# Editing a minibinder against sporulation protein YqfC

The target is sporulation protein YqfC from an Oscillospiraceae bacterium.

Target sequence: MKKRMGKRAVSARKSKKEQLSGLLDIPLDMVADVPHITMNDNRELSIENYKSIEVYEPVRICLRCKTYCIVITGNRLEINAITDEEILIHGDINSLSFL

Starting binder: SMELPEEIIEASEEFFAAGSEDAEVGEELVEAGEEFVEEVGEDTQVMRQMRKLLETAKGKSARLVRIILEALLLLFERWREENQ

Predicted starting complex, target first:
């Protein structure tokens, strides 16, 4: 007589994050370490998984990431919102560079 | 006023020279920044940006507070250059 190992969600053997990683064949650490950049028109830029802000000027913002620095150039650049995970930049964006 | 900017600069230099991640020092710098912004009372873009960052720093993780303080110092240096 053997118990059938049912779908006991109490243990939460797999978190939702682990399940998605297995389905997409993507390591959990790689998803969390990679900067995610979203841009709306040339006026709004959202960057996730940055480390720090190295330059903050109206014509240039530099964000330090794990392996490179993201350099944003433009006019009237400003940080509109900032959290542990995301920075939202507004302004007239001219270029993005990865250094 | 010149006294307010000097006070903030001295506190920031002491914080970074000590290499400290001390949450108490970080909170003191945020409070000093709030007092500076209140006393200057300007409605310029730089001052609005400082005010926004200071509000964001309240009750946040030590990591976020440190990042915000670095951004605040960059804004403070810009304010000084514009008012010198």
């Amino acid at each position: 007589m053997k118990k059938r190992m049912g779908k006991r969600a109490v243990s939460a053997r797999k978190s939702k994050k682990e399940q998605l990683s297995g389905l997409l064949d993507i390591p959990l650490d790689m998803v969390a370490d990679v900067p995610h950049i979203t841009m709306n028109d040339n006026r709004e830029l959202s960057i996730e998984n940055y480390k720090s802000i190295e330059v903050y000027e109206p014509v240039r913002i530099c964000l330090r990431c794990k392996t490179y620095c993201i350099v944003i150039t433009g006019n009237r650049l400003e940080i509109n919102a900032i959290t542990d995970e995301e920075i939202l930049i507004h302004g007239d964006i001219n270029s993005l560079s990865f250094l | 006023s010149m006294e307010l900017p000097e006070e903030i600069i001295e506190a920031s230099e002491e914080f970074f020279a000590a290499g400290s991640e001390d949450a108490e020092v970080g909170e003191e710098l945020v409070e000093a920044g709030e007092e500076f912004v209140e006393e200057v009372g300007e409605d310029t873009q730089v001052m609005r940006q400082m005010r926004k960052l200071l509000e964001t720093a309240k009750g946040k993780s030590a990591r976020l507070v440190r990042i915000i303080l670095e951004a605040l110092l960059l804004l403070f240096e810009r304010w000084r250059e514009e008012n010198q």

All structures here are computed, and every change in binding reflects a model's assessment of the interface, not a measurement.

## Trial 1: Glu70→Gln + Glu77→Arg

Both edits lie in the binder's fourth helix, where Glu70 grazes target Ser52 and Ile53 and Glu77 makes no lasting contact. Predicted affinity is higher than for the starting design, so this variant becomes the baseline, the design that later edits build on.

Gln70 hydrogen-bonds to the backbone of target Ile53, while Arg77 stays unengaged. An amide can donate a hydrogen bond where a carboxylate cannot, which may help, though the two edits are not tested separately.

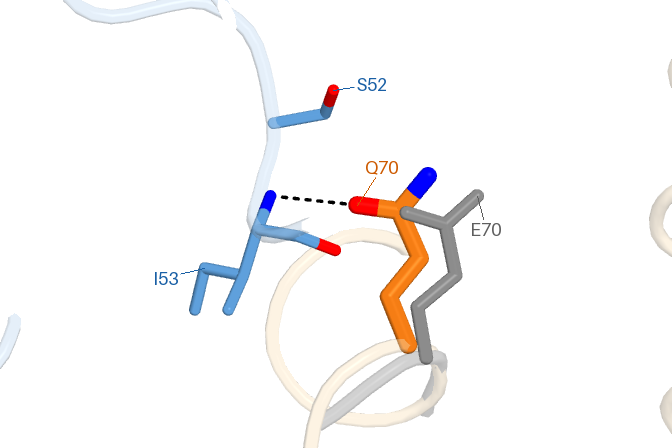
Glu70→Gln beside target Ser52 and Ile53, with the old side chain gray, the new one orange and target residues blue. In every panel, a dashed line is a polar contact in that particular model; the description keeps to bonds found in a majority of the models.

## Trial 2: Gln49→Arg + Leu64→Lys

Gln49, in the binder's third helix, rests against target Glu78, and Leu64, in the fourth, covers target Ile82 and Thr83. Predicted affinity is far lower. The model cannot place this binder reliably; putting a charge against nonpolar Ile82 is one plausible cause.

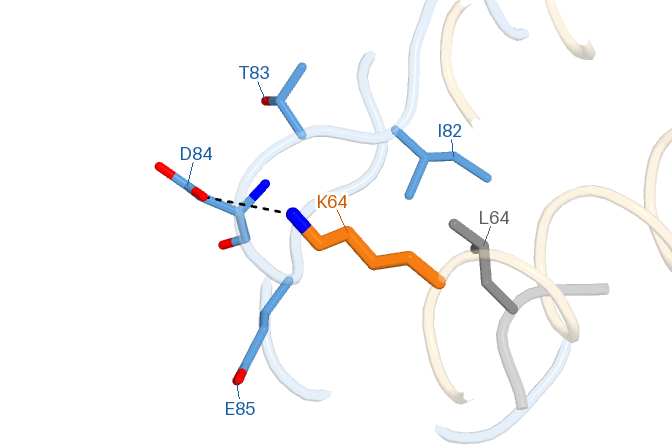
Leu64→Lys with target Ile82, Thr83, Asp84 and Glu85.

## Trial 3: Ile67→Leu

Binder Ile67, in the fourth helix, nestles against target Tyr50 and Ile53. The edit gives lower predicted affinity. Leu67 keeps Tyr50 but trades Ile53 for target Ile82. Since the two side chains are isomers, shape probably matters here as well as hydrophobicity.

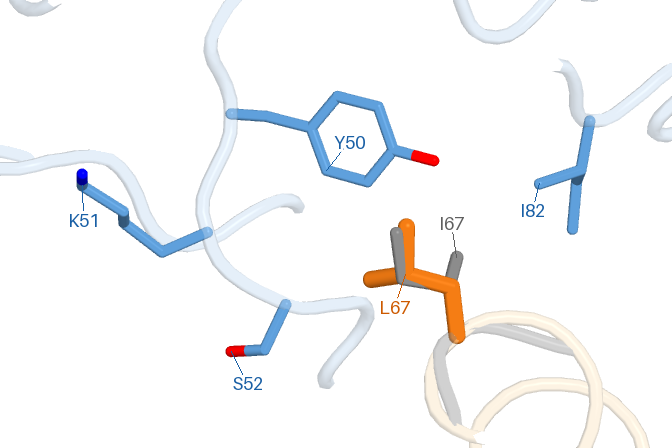
Ile67→Leu with target Tyr50, Lys51, Ser52 and Ile82, the old binder laid onto the new pose.

## Trial 4: Lys52→Gln

From the third helix, binder Lys52 lies against target Asn80 and hydrogen-bonds to its side chain and backbone. Predicted affinity is lower with glutamine. Gln52 bonds only to the backbone of target Ile79 and Asn80, suggesting that lysine's longer reach gives a fuller grip.

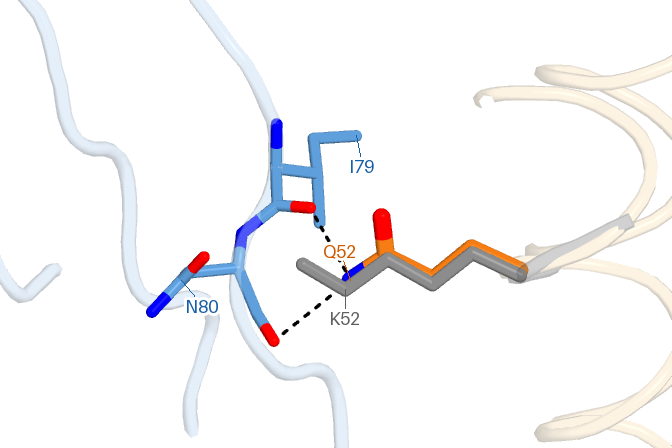
Lys52→Gln with target Ile79 and Asn80.

## Trial 5: Gln49→Leu + Ile67→Phe

Binder Gln49 touches target Glu78, while Ile67 meets target Tyr50 and Ile53. Together the edits leave predicted affinity lower, with an uncertain binding position. Leucine offers the acidic Glu78 no polar partner, and phenylalanine may fit isoleucine's space poorly.

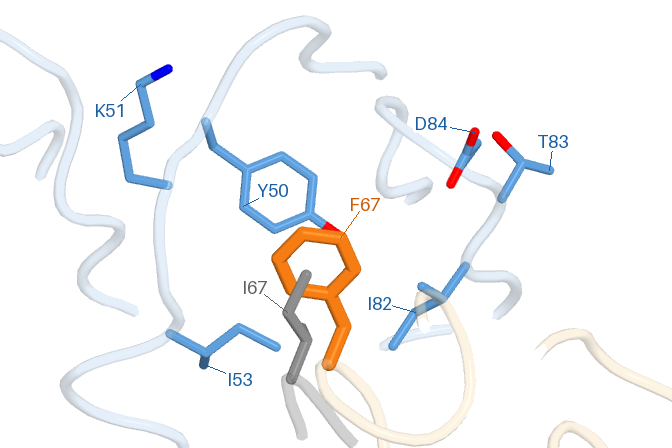
Ile67→Phe with target Tyr50, Ile53 and Ile82.

## Trial 6: Leu64→Tyr + Leu74→His + Leu75→Phe

These leucines line the binder's fourth helix: Leu64 against target Ile82 and Thr83, Leu74 along the target strand from Ile53 to Tyr56, and Leu75 against Tyr56. The result is much lower predicted affinity and no dependable complex. Three new rings may disturb the fit, but none can be singled out.

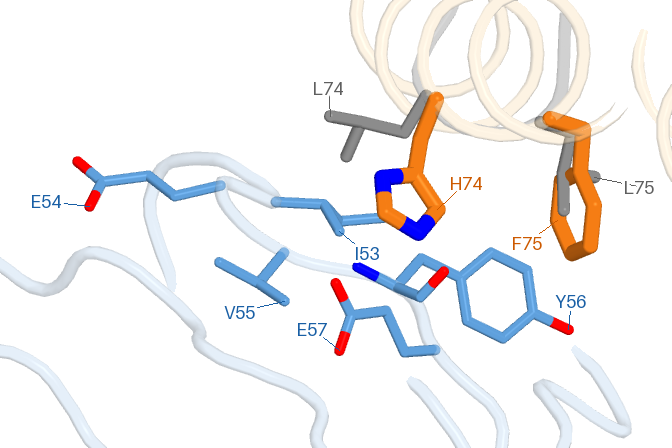
Leu74→His + Leu75→Phe with target Ile53 through Glu57, the variant laid onto the earlier design's pose.

## Trial 7: Ala71→Leu + Leu75→Tyr

Binder Ala71 brushes target Ile53, Tyr56 and Ile79, and Leu75, a helical turn away, leans on Tyr56. Predicted affinity is far lower, and the docking is unresolved. Enlarging both neighbors may crowd that target tyrosine.

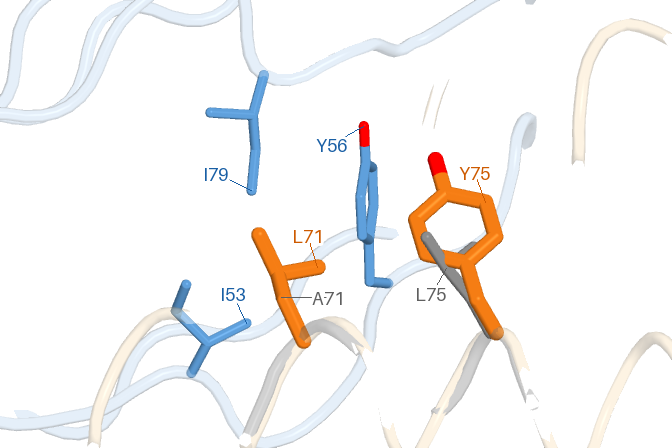
Ala71→Leu + Leu75→Tyr with target Ile53, Tyr56 and Ile79, the variant laid onto the earlier design's pose.

## Trial 8: Thr56→Lys + Ile67→Phe

Thr56, in the binder's third helix, lightly contacts target Ile82, and Ile67 sits against target Tyr50 and Ile53. This pair has much lower predicted affinity and no trustworthy placement. Phe67 recurs from trial 5, which makes it a suspect, although lysine near Ile82 could also be costly.

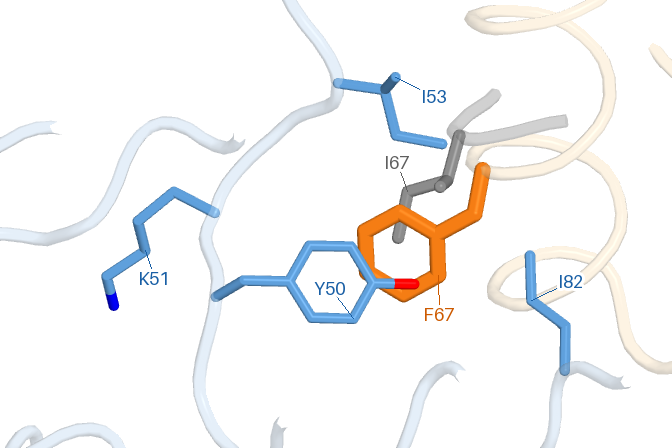
Ile67→Phe with target Tyr50, Lys51, Ile53 and Ile82.

## Trial 9: Leu75→Lys

Binder Leu75 presses against target Tyr56. With lysine there, predicted affinity is lower and the model is unsure where the binder sits. A flexible, charged chain is probably a poorer partner for the ring than compact leucine.

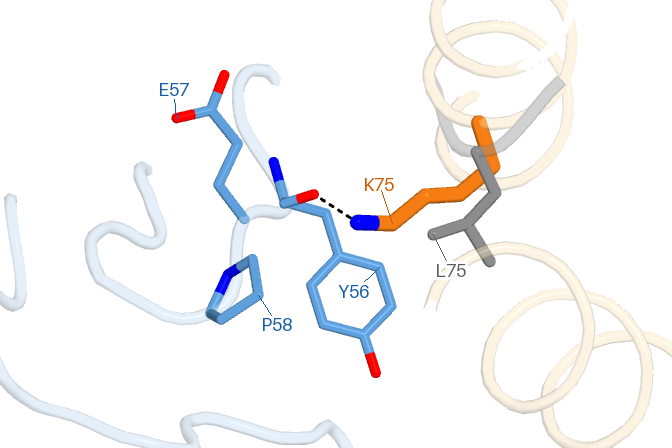
Leu75→Lys with target Tyr56, Glu57 and Pro58.

## Trial 10: Leu75→Trp

The same binder leucine, in contact with target Tyr56, becomes a large aromatic residue. Predicted affinity comes out lower.

Trp75 still meets Tyr56, and the binder gains contacts elsewhere, including Leu53 with target Ile79. However, binder Leu74 loses target Val55 and Tyr56, and Lys52 loses a hydrogen bond to target Asn80. The bulky ring seems to shift the surrounding interface.

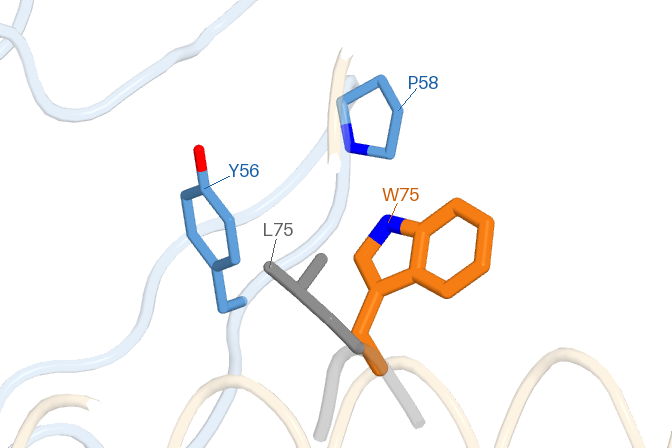
Leu75→Trp with target Tyr56 and Pro58.

## Trial 11: Ile67→Met + Leu75→Ile

Binder Ile67 contacts target Tyr50 and Ile53, and Leu75 contacts target Tyr56. Predicted affinity is far lower, without a settled binding mode. Both replacements are hydrophobic, so altered shape is the likelier problem at one or both sites.

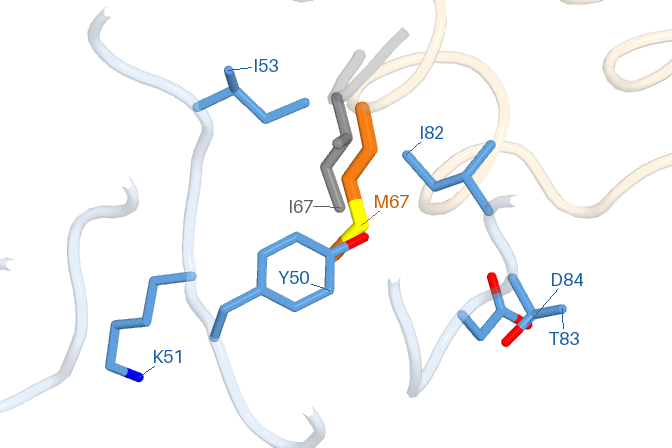
Ile67→Met with target Tyr50, Ile53 and Ile82.

## Trial 12: Gln45→Glu + Ser61→Arg + Ile67→Leu

Binder Gln45, in the third helix, hydrogen-bonds to target Glu78. Ser61, in a loop, skims target Asp84, and Ile67 adjoins target Tyr50 and Ile53. The combination yields much lower predicted affinity and no clear pose. Leu67 was already unfavorable alone, and Glu45 may add repulsion from Glu78.

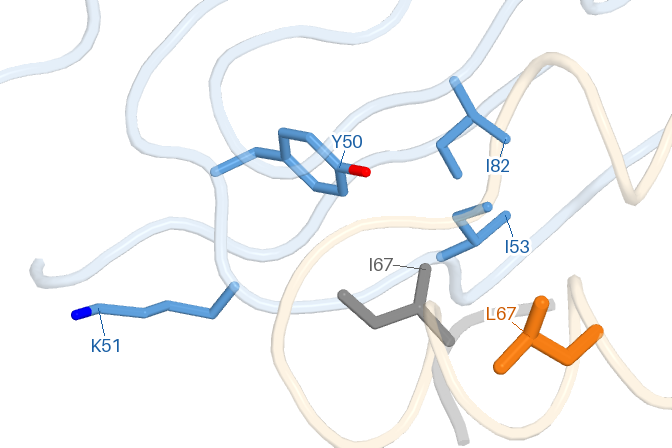
Ile67→Leu with target Tyr50, Ile53 and Ile82, the variant laid onto the earlier design's pose.

## Trial 13: Ile67→Arg + Ala71→Phe + Arg78→His

Along the binder's fourth helix, Ile67 meets target Tyr50 and Ile53, and Ala71 is just within reach of target Ile53, Tyr56 and Ile79. Arg78 lies against target Pro58 and hydrogen-bonds to the Tyr56 backbone. Predicted affinity is lower.

Arg67 hydrogen-bonds to target Tyr50 and the Asp84 backbone, and Phe71 spreads across a broad hydrophobic patch of the target. His78 only grazes target Glu57 and Pro58, and binder Gln45 leaves target Glu78 for other partners. The new contacts may not repay the lost ones.

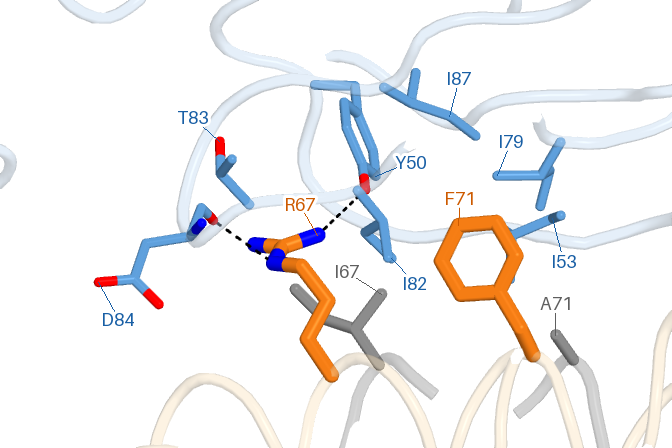
Ile67→Arg + Ala71→Phe with target Tyr50, Ile53, Ile79, Ile82, Asp84 and Ile87.

## Trial 14: Ala71→Lys

Binder Ala71 faces target Ile53, Tyr56 and Ile79, making only light contact. This single edit makes predicted affinity far lower and leaves the complex poorly defined. Burying a charge in these largely nonpolar surroundings is the likely penalty.

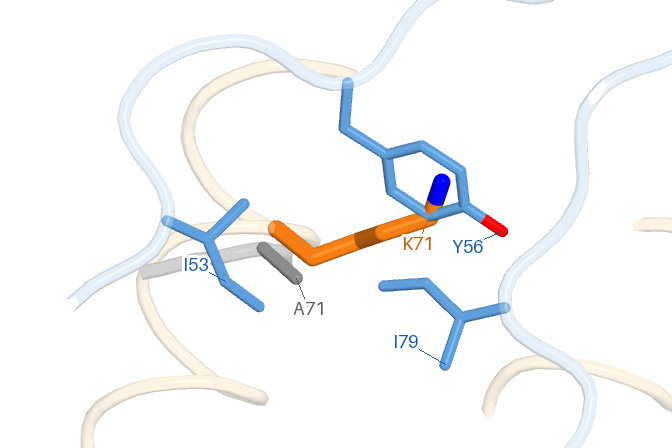
Ala71→Lys with target Ile53, Tyr56 and Ile79, the variant laid onto the earlier design's pose.

## Trial 15: Gln45→Asp + Ile68→Gln + Leu75→Asn

Binder Gln45 hydrogen-bonds to target Glu78, while Ile68 and Leu75 in the fourth helix cover target Ile82 and Tyr56, respectively. Predicted affinity is lower, and the binder's position is doubtful. Two hydrophobic side chains turn polar and an acid replaces the partner of Glu78; any of these could contribute.

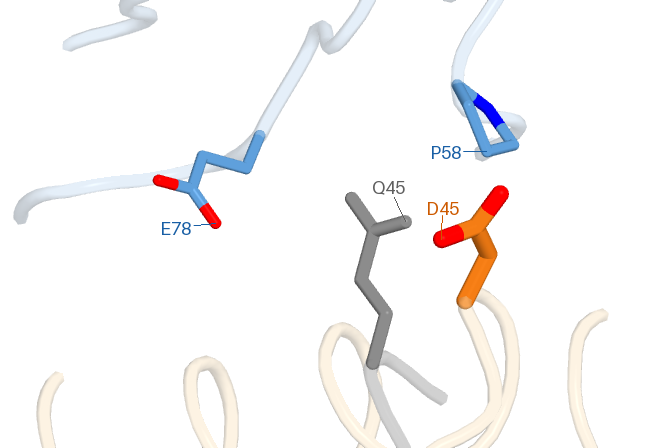
Gln45→Asp with target Pro58 and Glu78.

## Trial 16: Ser20→Glu + Ile67→Leu + Leu74→Phe

Ser20, in a binder loop, has no stable contact. Ile67 touches target Tyr50 and Ile53, and Leu74 runs along target Ile53 to Tyr56. Predicted affinity is far higher, and all three edits enter the baseline.

Glu20 remains unengaged, Leu67 meets target Tyr50 and Ser52, and Phe74 lies across target Glu54, Val55 and Tyr56. Binder Gln70 now rests on target Ser52 and Ala71 on target Tyr56, though Lys52 sits less snugly against target Asn80. A flat ring covering the strand is a plausible source of the gain, but Phe74 is not tested alone.

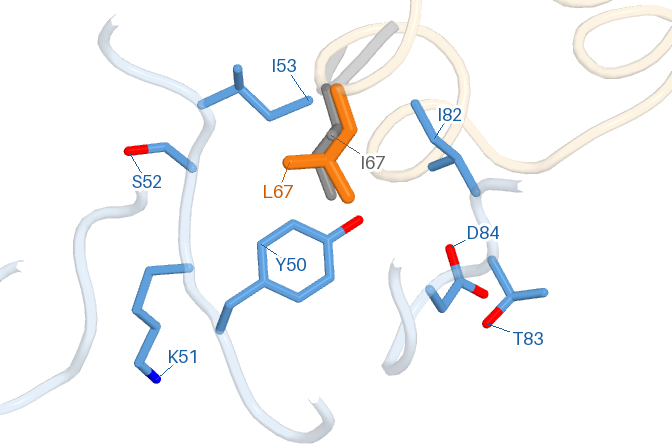
Ile67→Leu with target Tyr50, Ser52, Ile53 and Ile82.

## Trial 17: Leu67→Ile

Binder Leu67, currently against target Tyr50 and Ser52, reverts to isoleucine. Predicted affinity is higher, making this the baseline.

Ile67 regains target Ile53, while binder Gln70 loses its packing against target Ser52. As in trial 3, isoleucine appears to fit better, so the previous gain probably came from Phe74, Glu20 or both, in spite of Leu67.

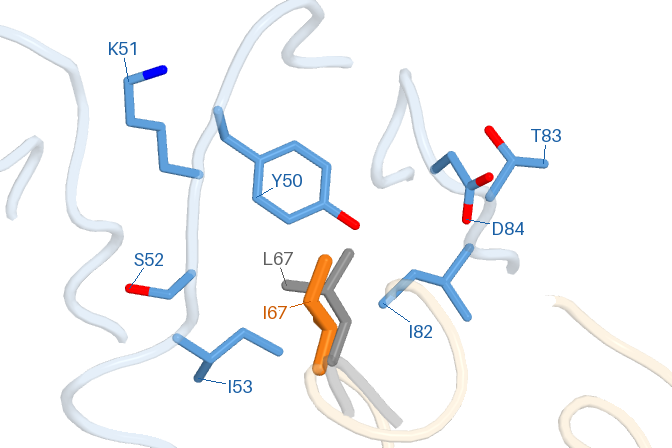
Leu67→Ile with target Tyr50, Ser52, Ile53 and Ile82.

## Trial 18: Ile67→Ser + Ile68→Lys

Binder Ile67 covers target Tyr50 and Ile53, and Ile68 covers target Ile82. Replacing both gives much lower predicted affinity and no reliable arrangement. A small polar residue beside a charged one probably strips away central hydrophobic contact.

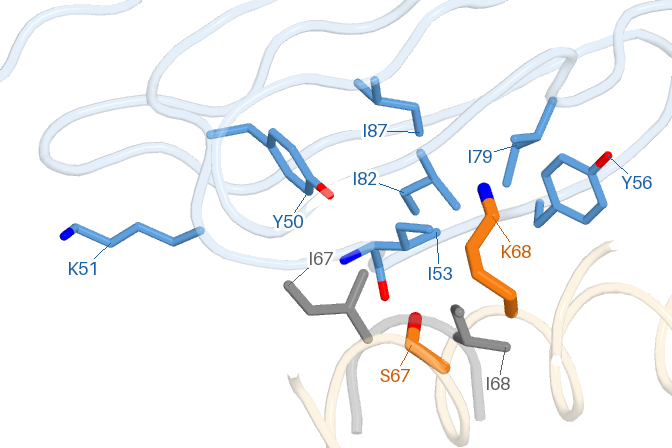
Ile67→Ser + Ile68→Lys with target Tyr50, Ile53 and Ile82, the variant laid onto the earlier design's pose.

## What the predictions favor

The best design comes from trial 17 and carries Ser20→Glu + Glu70→Gln + Leu74→Phe + Glu77→Arg. Its predicted affinity is far higher than at the start, and its interface is modelled with confidence.

Final binder: SMELPEEIIEASEEFFAAGEEDAEVGEELVEAGEEFVEEVGEDTQVMRQMRKLLETAKGKSARLVRIILQALLFLFRRWREENQ

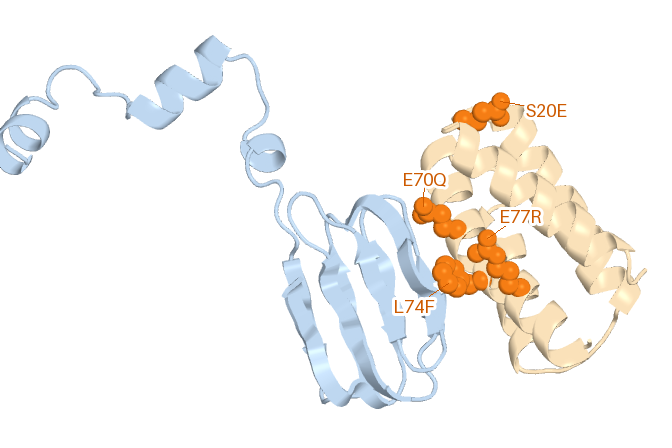
The final complex, with the target pale blue, the binder pale orange and side chains that differ from the start as orange spheres.

The predictions favor a hydrophobic face on the binder's fourth helix. Leu64 and Ile68 cover target Ile82, Ile67 fits against target Tyr50 and Ile53, and Ala71, Phe74 and Leu75 gather around target Tyr56. Single edits support isoleucine over leucine at 67, alanine over lysine at 71, and leucine over lysine or tryptophan at 75. Phe74 and Gln70 are supported only in combination, and contacts explain no role for Glu20 or Arg77.

Around this core, the models favor polar side chains that can hydrogen-bond: binder Gln70 to the target Ile53 backbone, Lys52 to target Asn80, Gln49 to target Tyr56, and Ser61 and Arg63 to target Asp84. The predictions argue against putting charges into the hydrophobic face, replacing Lys52 with the shorter glutamine, and assuming that one hydrophobic side chain can stand in for another.